A serine in an Asp-Ser-Leu motif, where carrier domains typically receive their phosphopantetheine arm, was the most distinctive residue of the target, the carrier domain of the PKS-NRPS hybrid synthetase SwnK from Metarhizium robertsii.

Target sequence: SIVLHMVQATIAKALGYTRAEDVDASRPMQELGIDSLTAILTRNHLATLTGMALPPNIALLYPNLKSLSEFLLCRL

Starting 87-residue minibinder: SRAERRRAAMALEFEVAAEVLSEVAAELPPDEDLDDVVRALADRMLRRLWARGADRDTLRGFERRIYERDFPPIRAYLEEQRAARAQ

In silico complex, binder last:
């Protein structure tokens, strides 16, 4: 989906992945390498892209990117 | 307990990181080398964590993650913020 791809691209940029599709949407967030700083950077980018107010730890409130993207989709 | 201490350390890291990142983004000088800005940001985060009671292992791990992994994405984020303010 467009929202899932947006989330994957944001995470790929934050973690230094070459391609957004290399970020496994079903893999647990912490196994992707997300920590407090990259989670905040991800939140900041997603808030800018969506216009939503997001908590600073949003990238860690969901088990994986698929779940996060589903949340964002329901609110857009 | 150990689990409670770890949760408290993570919460403190989020608080400090969010605060300092926002402050630095708001203070960005238009011409300063962003590498120097990220180094100053890291120092401010570490000092604030220390002042708020972060233990040595927390500080060491946080510093390591910044310089080994998070430096490029922090720099890129600040670059975007500076460009947005110039408009």
């Amino acid at each position: 989906s467009i929202v899932l791809h947006m989330v994957q691209a944001t995470i790929a940029k934050a973690l230094g992945y070459t391609r957004a599709e290399d970020v496994d949407a079903s893999r647990p967030m912490q196994e992707l390498g997300i920590d407090s700083l990259t989670a905040i950077l991800t939140r900041n980018h997603l808030a800018t892209l969506t216009g939503m107010a997001l908590p600073p730890n949003i990238a860690l409130l969901y088990p994986n990117l698929k779940s996060l993207s589903e949340f964002l989709l329901c609110r857009l | 307990s150990r689990a409670e201490r770890r949760r408290a350390a993570m919460a403190l890291e989020f608080e400090v990181a969010a605060e300092v990142l926002s402050e630095v983004a708001a203070e960005l000088p238009p011409d300063e080398d962003l590498d120097d800005v990220v180094r100053a940001l890291a120092d401010r985060m570490l000092r604030r964590l220390w002042a708020r009671g972060a233990d040595r292992d927390t500080l060491r791990g946080f510093e390591r993650r910044i310089y080994e992994r998070d430096f490029p994405p922090i720099r890129a984020y600040l670059e975007e913020q500076r460009a947005a303010r110039a408009q």

All structures and binding changes were computed, and none was checked by experiment. Each candidate was derived from and compared with the incumbent, the best design up to that point. Mutated positions belong to the binder, and target residues are identified as such.

## Candidate 1

The variant with lysine in place of Arg65 showed no predicted gain or loss. This helix 3 mutation conserved the positive charge, and neither it nor the starting design docked reliably enough to assign contacts.

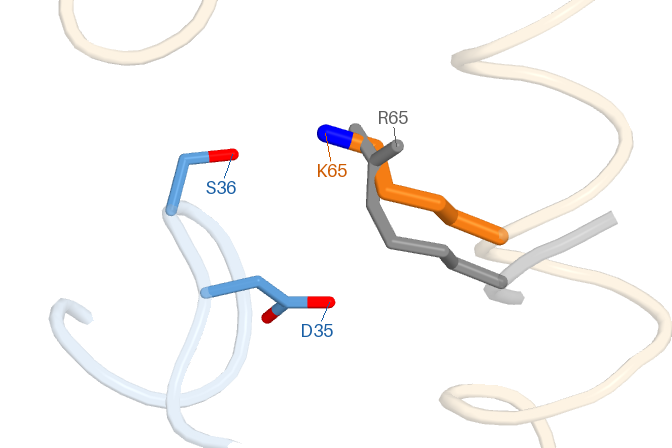
Lysine in place of Arg65 near target Asp35 and Ser36, with the old side chain gray, the new one orange and the target blue. Throughout, dashed lines are the polar contacts of just the one model drawn; the discussion ignores those that don't recur across predictions.

## Candidate 2

With serine in place of Ile66 and arginine in place of Pro73, the modelled complex seemed more loosely bound. Docking remained uncertain, so contacts could not explain why these helix 3 mutations were rejected.

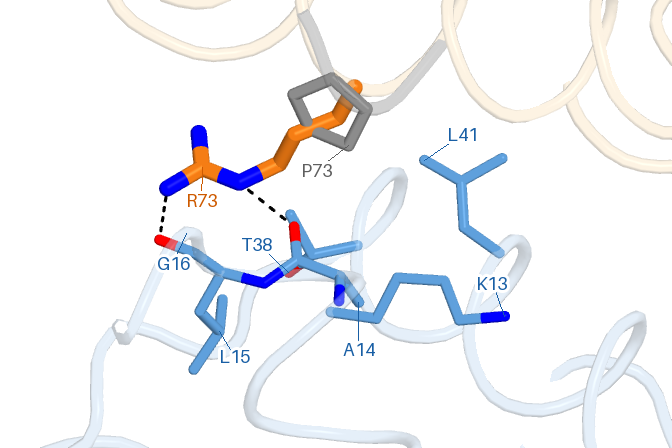
Arginine in place of Pro73, with target Ala14, Thr38 and Leu41.

## Candidate 3

Once leucine in place of Glu13 and threonine in place of Ala18 were introduced, predicted binding weakened. Helix 1 lost a charge and gained a branched side chain, but no dependable pose showed which mattered.

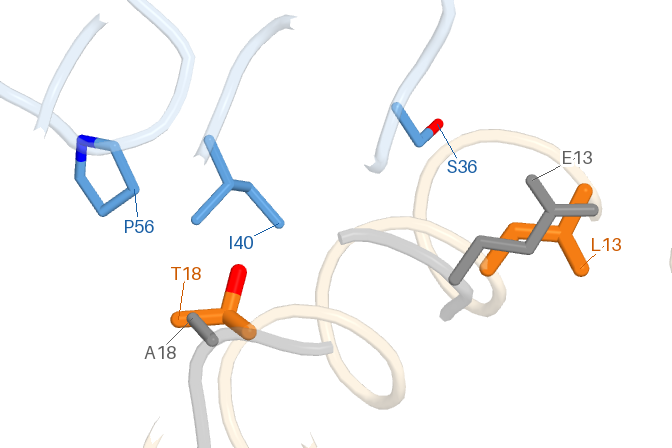
Leucine in place of Glu13 and threonine in place of Ala18, with target Ser36, Ile40 and Pro56.

## Candidate 4

The variant with tyrosine in place of Phe62 was predicted to bind about as well as the incumbent. The added hydroxyl on helix 3 left the binding mode unresolved.

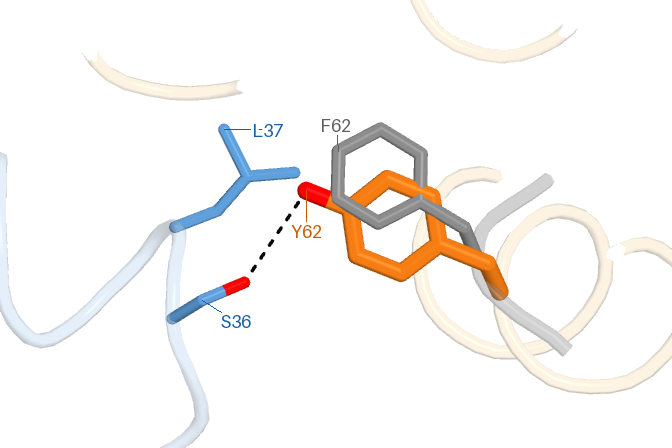
Tyrosine in place of Phe62, with target Ser36 and Leu37.

## Candidate 5

With histidine in place of Glu13, threonine in place of Ile74 and leucine in place of Tyr77, the modelled complex seemed looser. Both helix 3 side chains became smaller, but no trustworthy contacts were available. The starting design remained the incumbent.

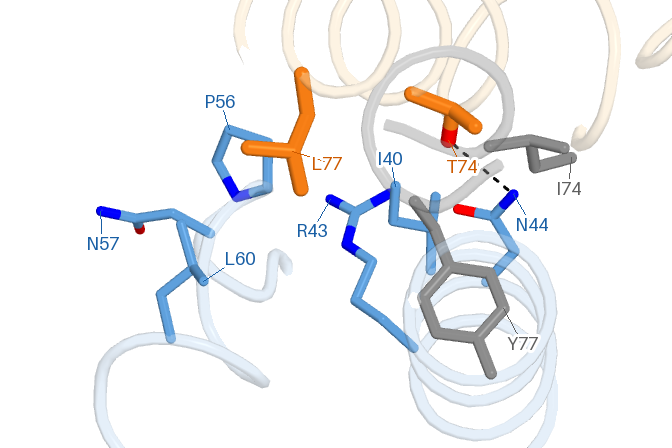
Threonine in place of Ile74 and leucine in place of Tyr77 near target Ile40, Arg43 and Asn44, with the old binder overlaid on the new pose.

## Candidate 6

Once glutamate in place of Ala11 and asparagine in place of Asp70 were introduced, predicted binding tightened, and both were carried forward. A well-defined pose emerged. Glu11 on helix 1 rested against target Leu60, while Asn70 on helix 3 hydrogen-bonded to target Asp35 and Thr38 and lay against target Leu37. A neutral amide plausibly suited that acidic neighbor better than a second carboxylate, although neither mutation was tested alone.

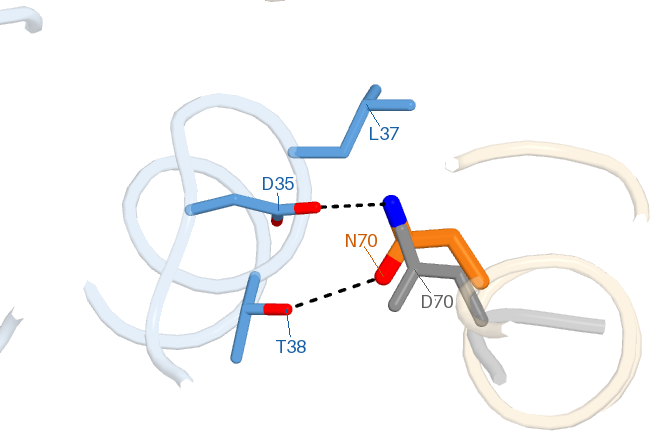
Asparagine in place of Asp70, with target Asp35, Leu37 and Thr38.

## Candidate 7

The variant with phenylalanine in place of Arg7, lysine in place of Leu21 and tyrosine in place of Phe62 was dropped, with far worse predicted binding. Arg7 had grazed target Leu60, Leu21 had covered target Ile40 and Leu41, and Phe62 had met target Leu37. Docking now became unreliable. A charge facing the hydrophobic patch at position 21 was one plausible cause.

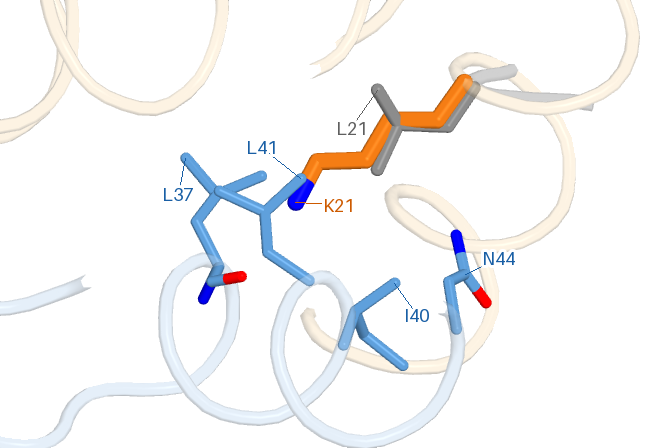
Lysine in place of Leu21, overlaid on the earlier pose, with target Leu37, Ile40 and Leu41.

## Candidate 8

With phenylalanine in place of Met10, glutamate in place of Arg69 and phenylalanine in place of Tyr77, the modelled complex seemed more loosely bound and lost its defined pose. Met10 had contacted target Leu60, and Arg69 had brushed target Gly33. Tyr77 had lain across target Leu41, Asn44 and His45, hydrogen-bonding to Asn44. Removing its hydroxyl may have contributed, as may adding negative charge near target Asp35.

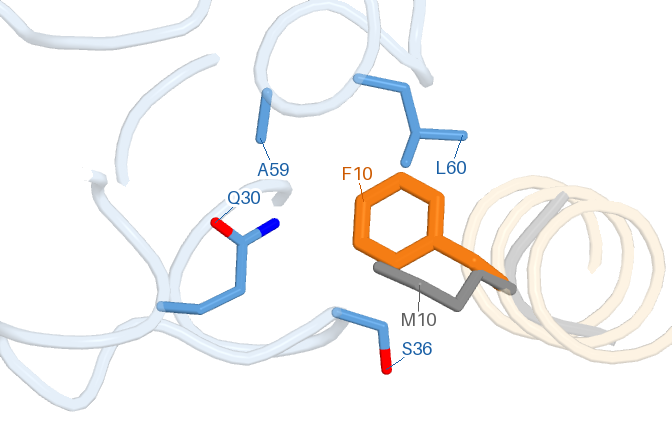
Phenylalanine in place of Met10, overlaid on the earlier pose, with target Gln30, Ser36 and Leu60.

## Candidate 9

Once methionine in place of Phe14 was introduced, the design became a far tighter predicted binder and the new incumbent. Met14 on helix 1 kept the ring's contacts with target Ser36, Ile40, Asn57 and Leu60 but gave up Ala39, Pro56 and Ala59.

Elsewhere, binder Met10 reached target Gln30, Ala18 reached target Pro56, and Pro73 reached target Leu41. Binder Leu21 left target Ile40, and Asn70 lost its bond to target Thr38. The slimmer, flexible side chain probably let the helices settle more favorably against the target.

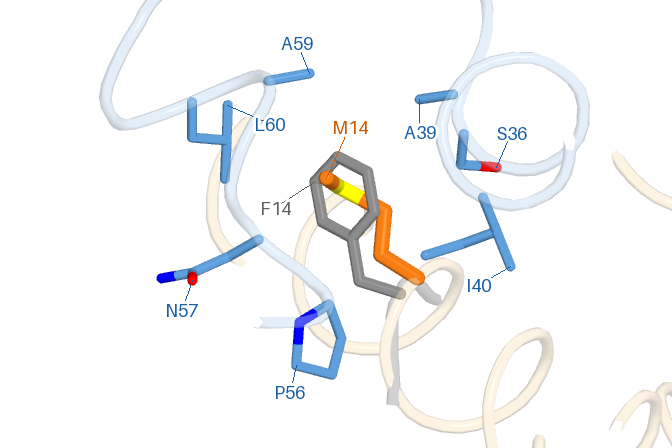
Methionine in place of Phe14, with target Ser36, Ile40, Asn57 and Leu60.

## Candidate 10

The variant with tyrosine in place of Arg65, phenylalanine in place of Asn70 and leucine in place of Ile74 was predicted to bind worse and was discarded. The salt bridge from Arg65 and the hydrogen bond from Asn70, both to target Asp35, gave way to a glancing tyrosine contact and phenylalanine packing. Position 74 shifted from target Leu37 to Leu41. Aromatic rings were probably poor replacements for the carboxylate's polar partners.

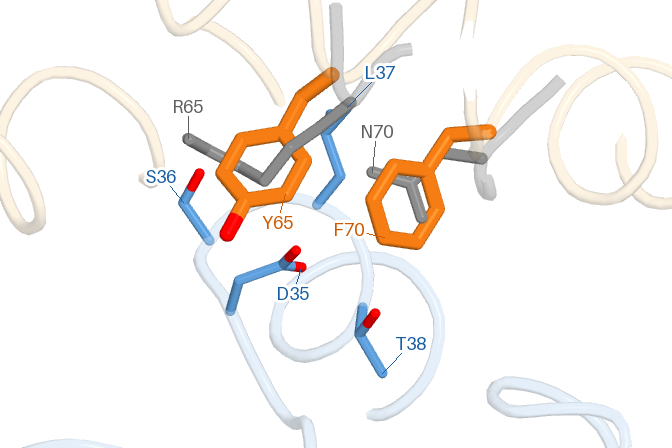
Tyrosine in place of Arg65 and phenylalanine in place of Asn70, with target Asp35 and Leu37.

## Candidate 11

With isoleucine in place of Glu13, valine in place of Ala18 and leucine in place of Arg69, the modelled complex seemed far looser. Ile13 still touched target Ser36 but could not retain glutamate's hydrogen bond to it. Val18 met target Ile40 and Pro56 as alanine had, and Leu69 lost the faint contact with target Gly33. Binder Met10, Glu11 and Pro73 also lost contacts while others formed, suggesting that the missing bond or added bulk had shifted the interface.

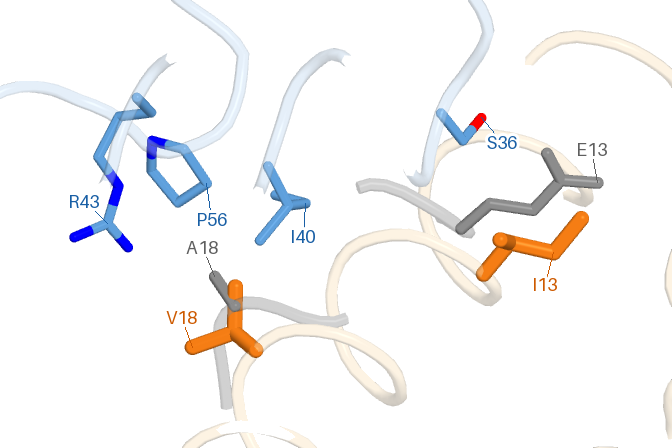
Isoleucine in place of Glu13 and valine in place of Ala18, with target Ser36, Ile40 and Pro56.

## Candidate 12

Once glycine in place of Ala26 was introduced, predicted binding was essentially unchanged, and the incumbent stood. Neither residue at this helix 1 position made lasting contact with the target.

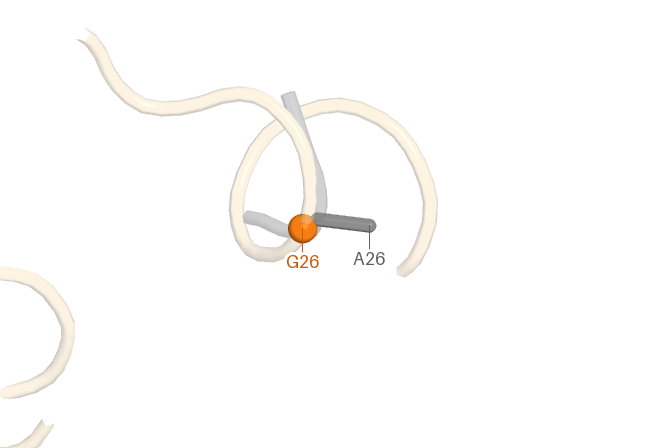
Glycine in place of Ala26, with no target residue close enough to draw.

## Candidate 13

The variant with leucine in place of Glu13 and threonine in place of Asn70 was rejected, with far worse predicted binding and no reliable pose. The original residues had hydrogen-bonded to target Ser36 and Asp35, respectively. Leucine could form no such side-chain bond, and threonine may have been too short.

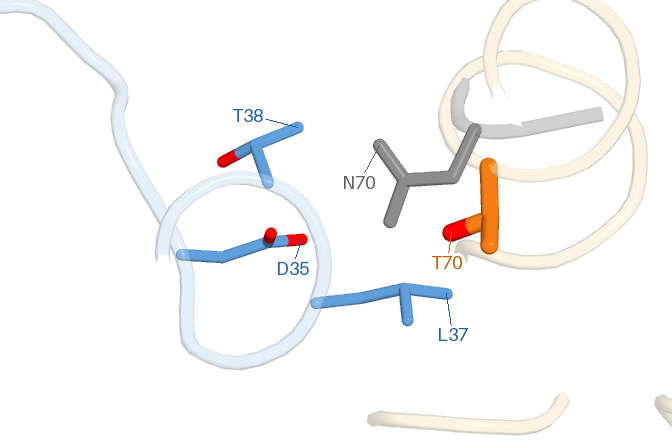
Threonine in place of Asn70, overlaid on the earlier pose, with target Asp35, Leu37 and Thr38.

## Candidate 14

With alanine in place of the binder's Leu41, the modelled complex seemed about as tightly bound, and the mutation was not retained. This helix 2 position stayed clear of the interface, although binder Leu21 lost contact with the target's own Leu41.

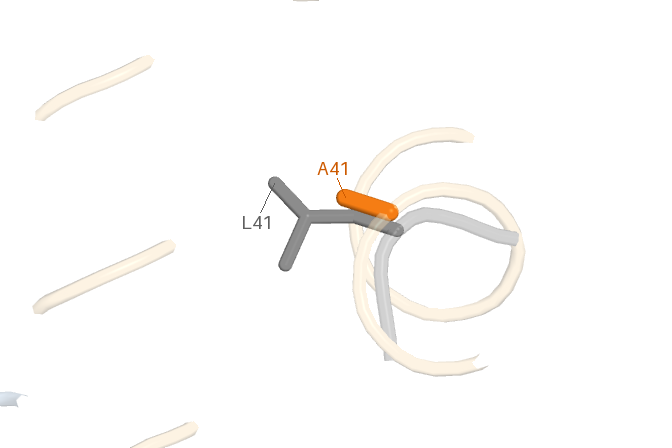
Alanine in place of binder Leu41, with no target residue nearby.

## Candidate 15

Once lysine in place of Arg65, glycine in place of Asn70 and isoleucine in place of Glu80 were introduced, predicted binding became far weaker. Lys65 hydrogen-bonded to target Ser36 but lost the salt bridge to target Asp35. Gly70 lost the hydrogen bond to Asp35 and only skimmed target Leu37. Ile80 exchanged a salt bridge with target Lys13 for a marginal contact with target His45. These polar losses, and perhaps glycine's poor helix propensity, likely accounted for the decline.

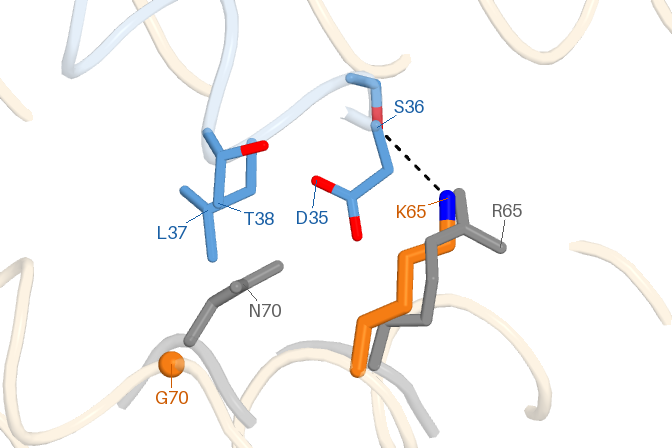
Lysine in place of Arg65 and glycine in place of Asn70, with target Asp35, Ser36 and Leu37.

## Candidate 16

The variant with glycine in place of Asp31, lysine in place of Pro73 and alanine in place of Arg85 was predicted to bind better and became the incumbent. Position 31, in a loop, and position 85, on helix 3, stayed off the interface. Lys73 traded proline's packing against target Leu41 for a hydrogen bond to the backbone of target Ala14. That bond may have helped, but it was not isolated, and arginine here had accompanied a decline in candidate 2, on a different background.

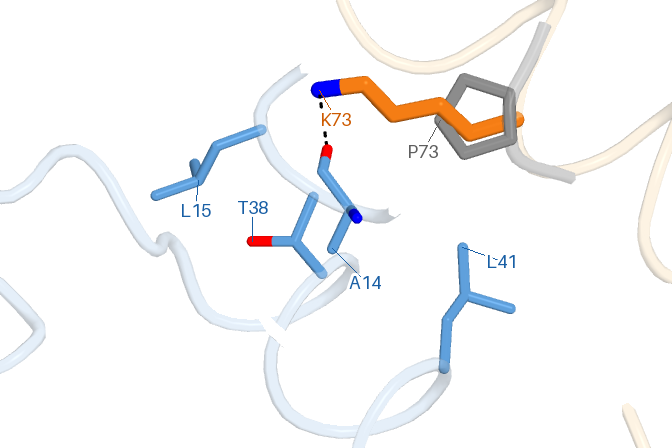
Lysine in place of Pro73, with target Ala14, Leu15 and Leu41.

## Candidate 17

With glutamate in place of Pro29, serine in place of Asp55 and glutamate in place of Ala83, the modelled complex seemed about as tight, and the incumbent was retained. Neither the loop positions nor position 83 on helix 3 engaged the target before or after.

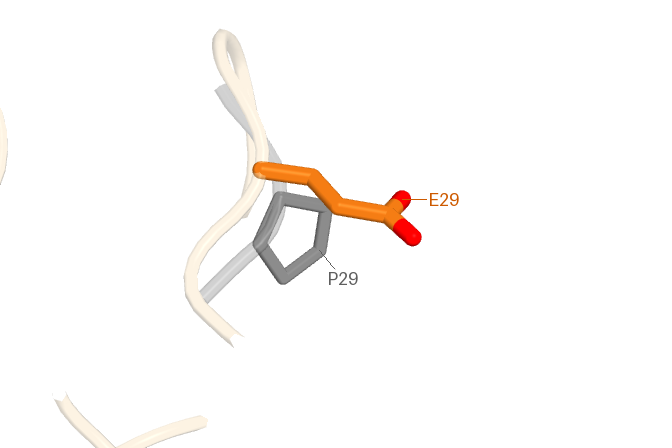
Glutamate in place of Pro29, with no target residue in range.

## The final design and the target's preferences

Candidate 16 was the best overall, with a confidently modelled interface and far better predicted binding than the start. It carried Glu11, Met14, Gly31, Asn70, Lys73 and Ala85.

Final sequence: SRAERRRAAMELEMEVAAEVLSEVAAELPPGEDLDDVVRALADRMLRRLWARGADRDTLRGFERRIYERNFPKIRAYLEEQRAAAAQ

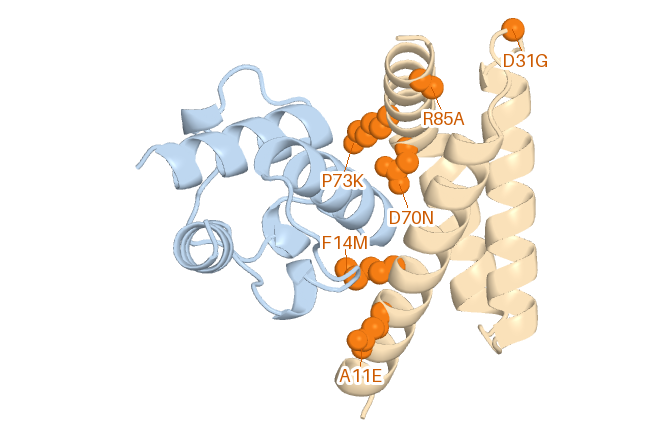
The final complex, with the target pale blue, the binder pale orange and side chains differing from the start as orange spheres.

The predictions favored a hydrophobic center with polar partners around it. On helix 1, flexible Met14 against target Ile40 and Leu60 gave the only gain traceable to a single mutation. Small Ala17 and Ala18 lay against target Ile40, while Leu21 and helix 3's Ile74 covered target Leu41 and Leu37, respectively.

Target Asp35 was best served by positive or hydrogen-donating side chains, supplied by Arg65, Arg69 and Asn70. Binder Glu13 hydrogen-bonded to target Ser36, Glu11 to target Asn57, Lys73 to the target's Ala14 backbone and Tyr77 to target Asn44, while Glu80 paired with target Lys13.

The predictions argued against a bulky phenylalanine at position 14. Less directly, since these mutations came in combinations, they disfavored a charge at position 21, an acid near target Asp35, and the loss of polar groups at positions 13, 65, 69, 70, 77 and 80.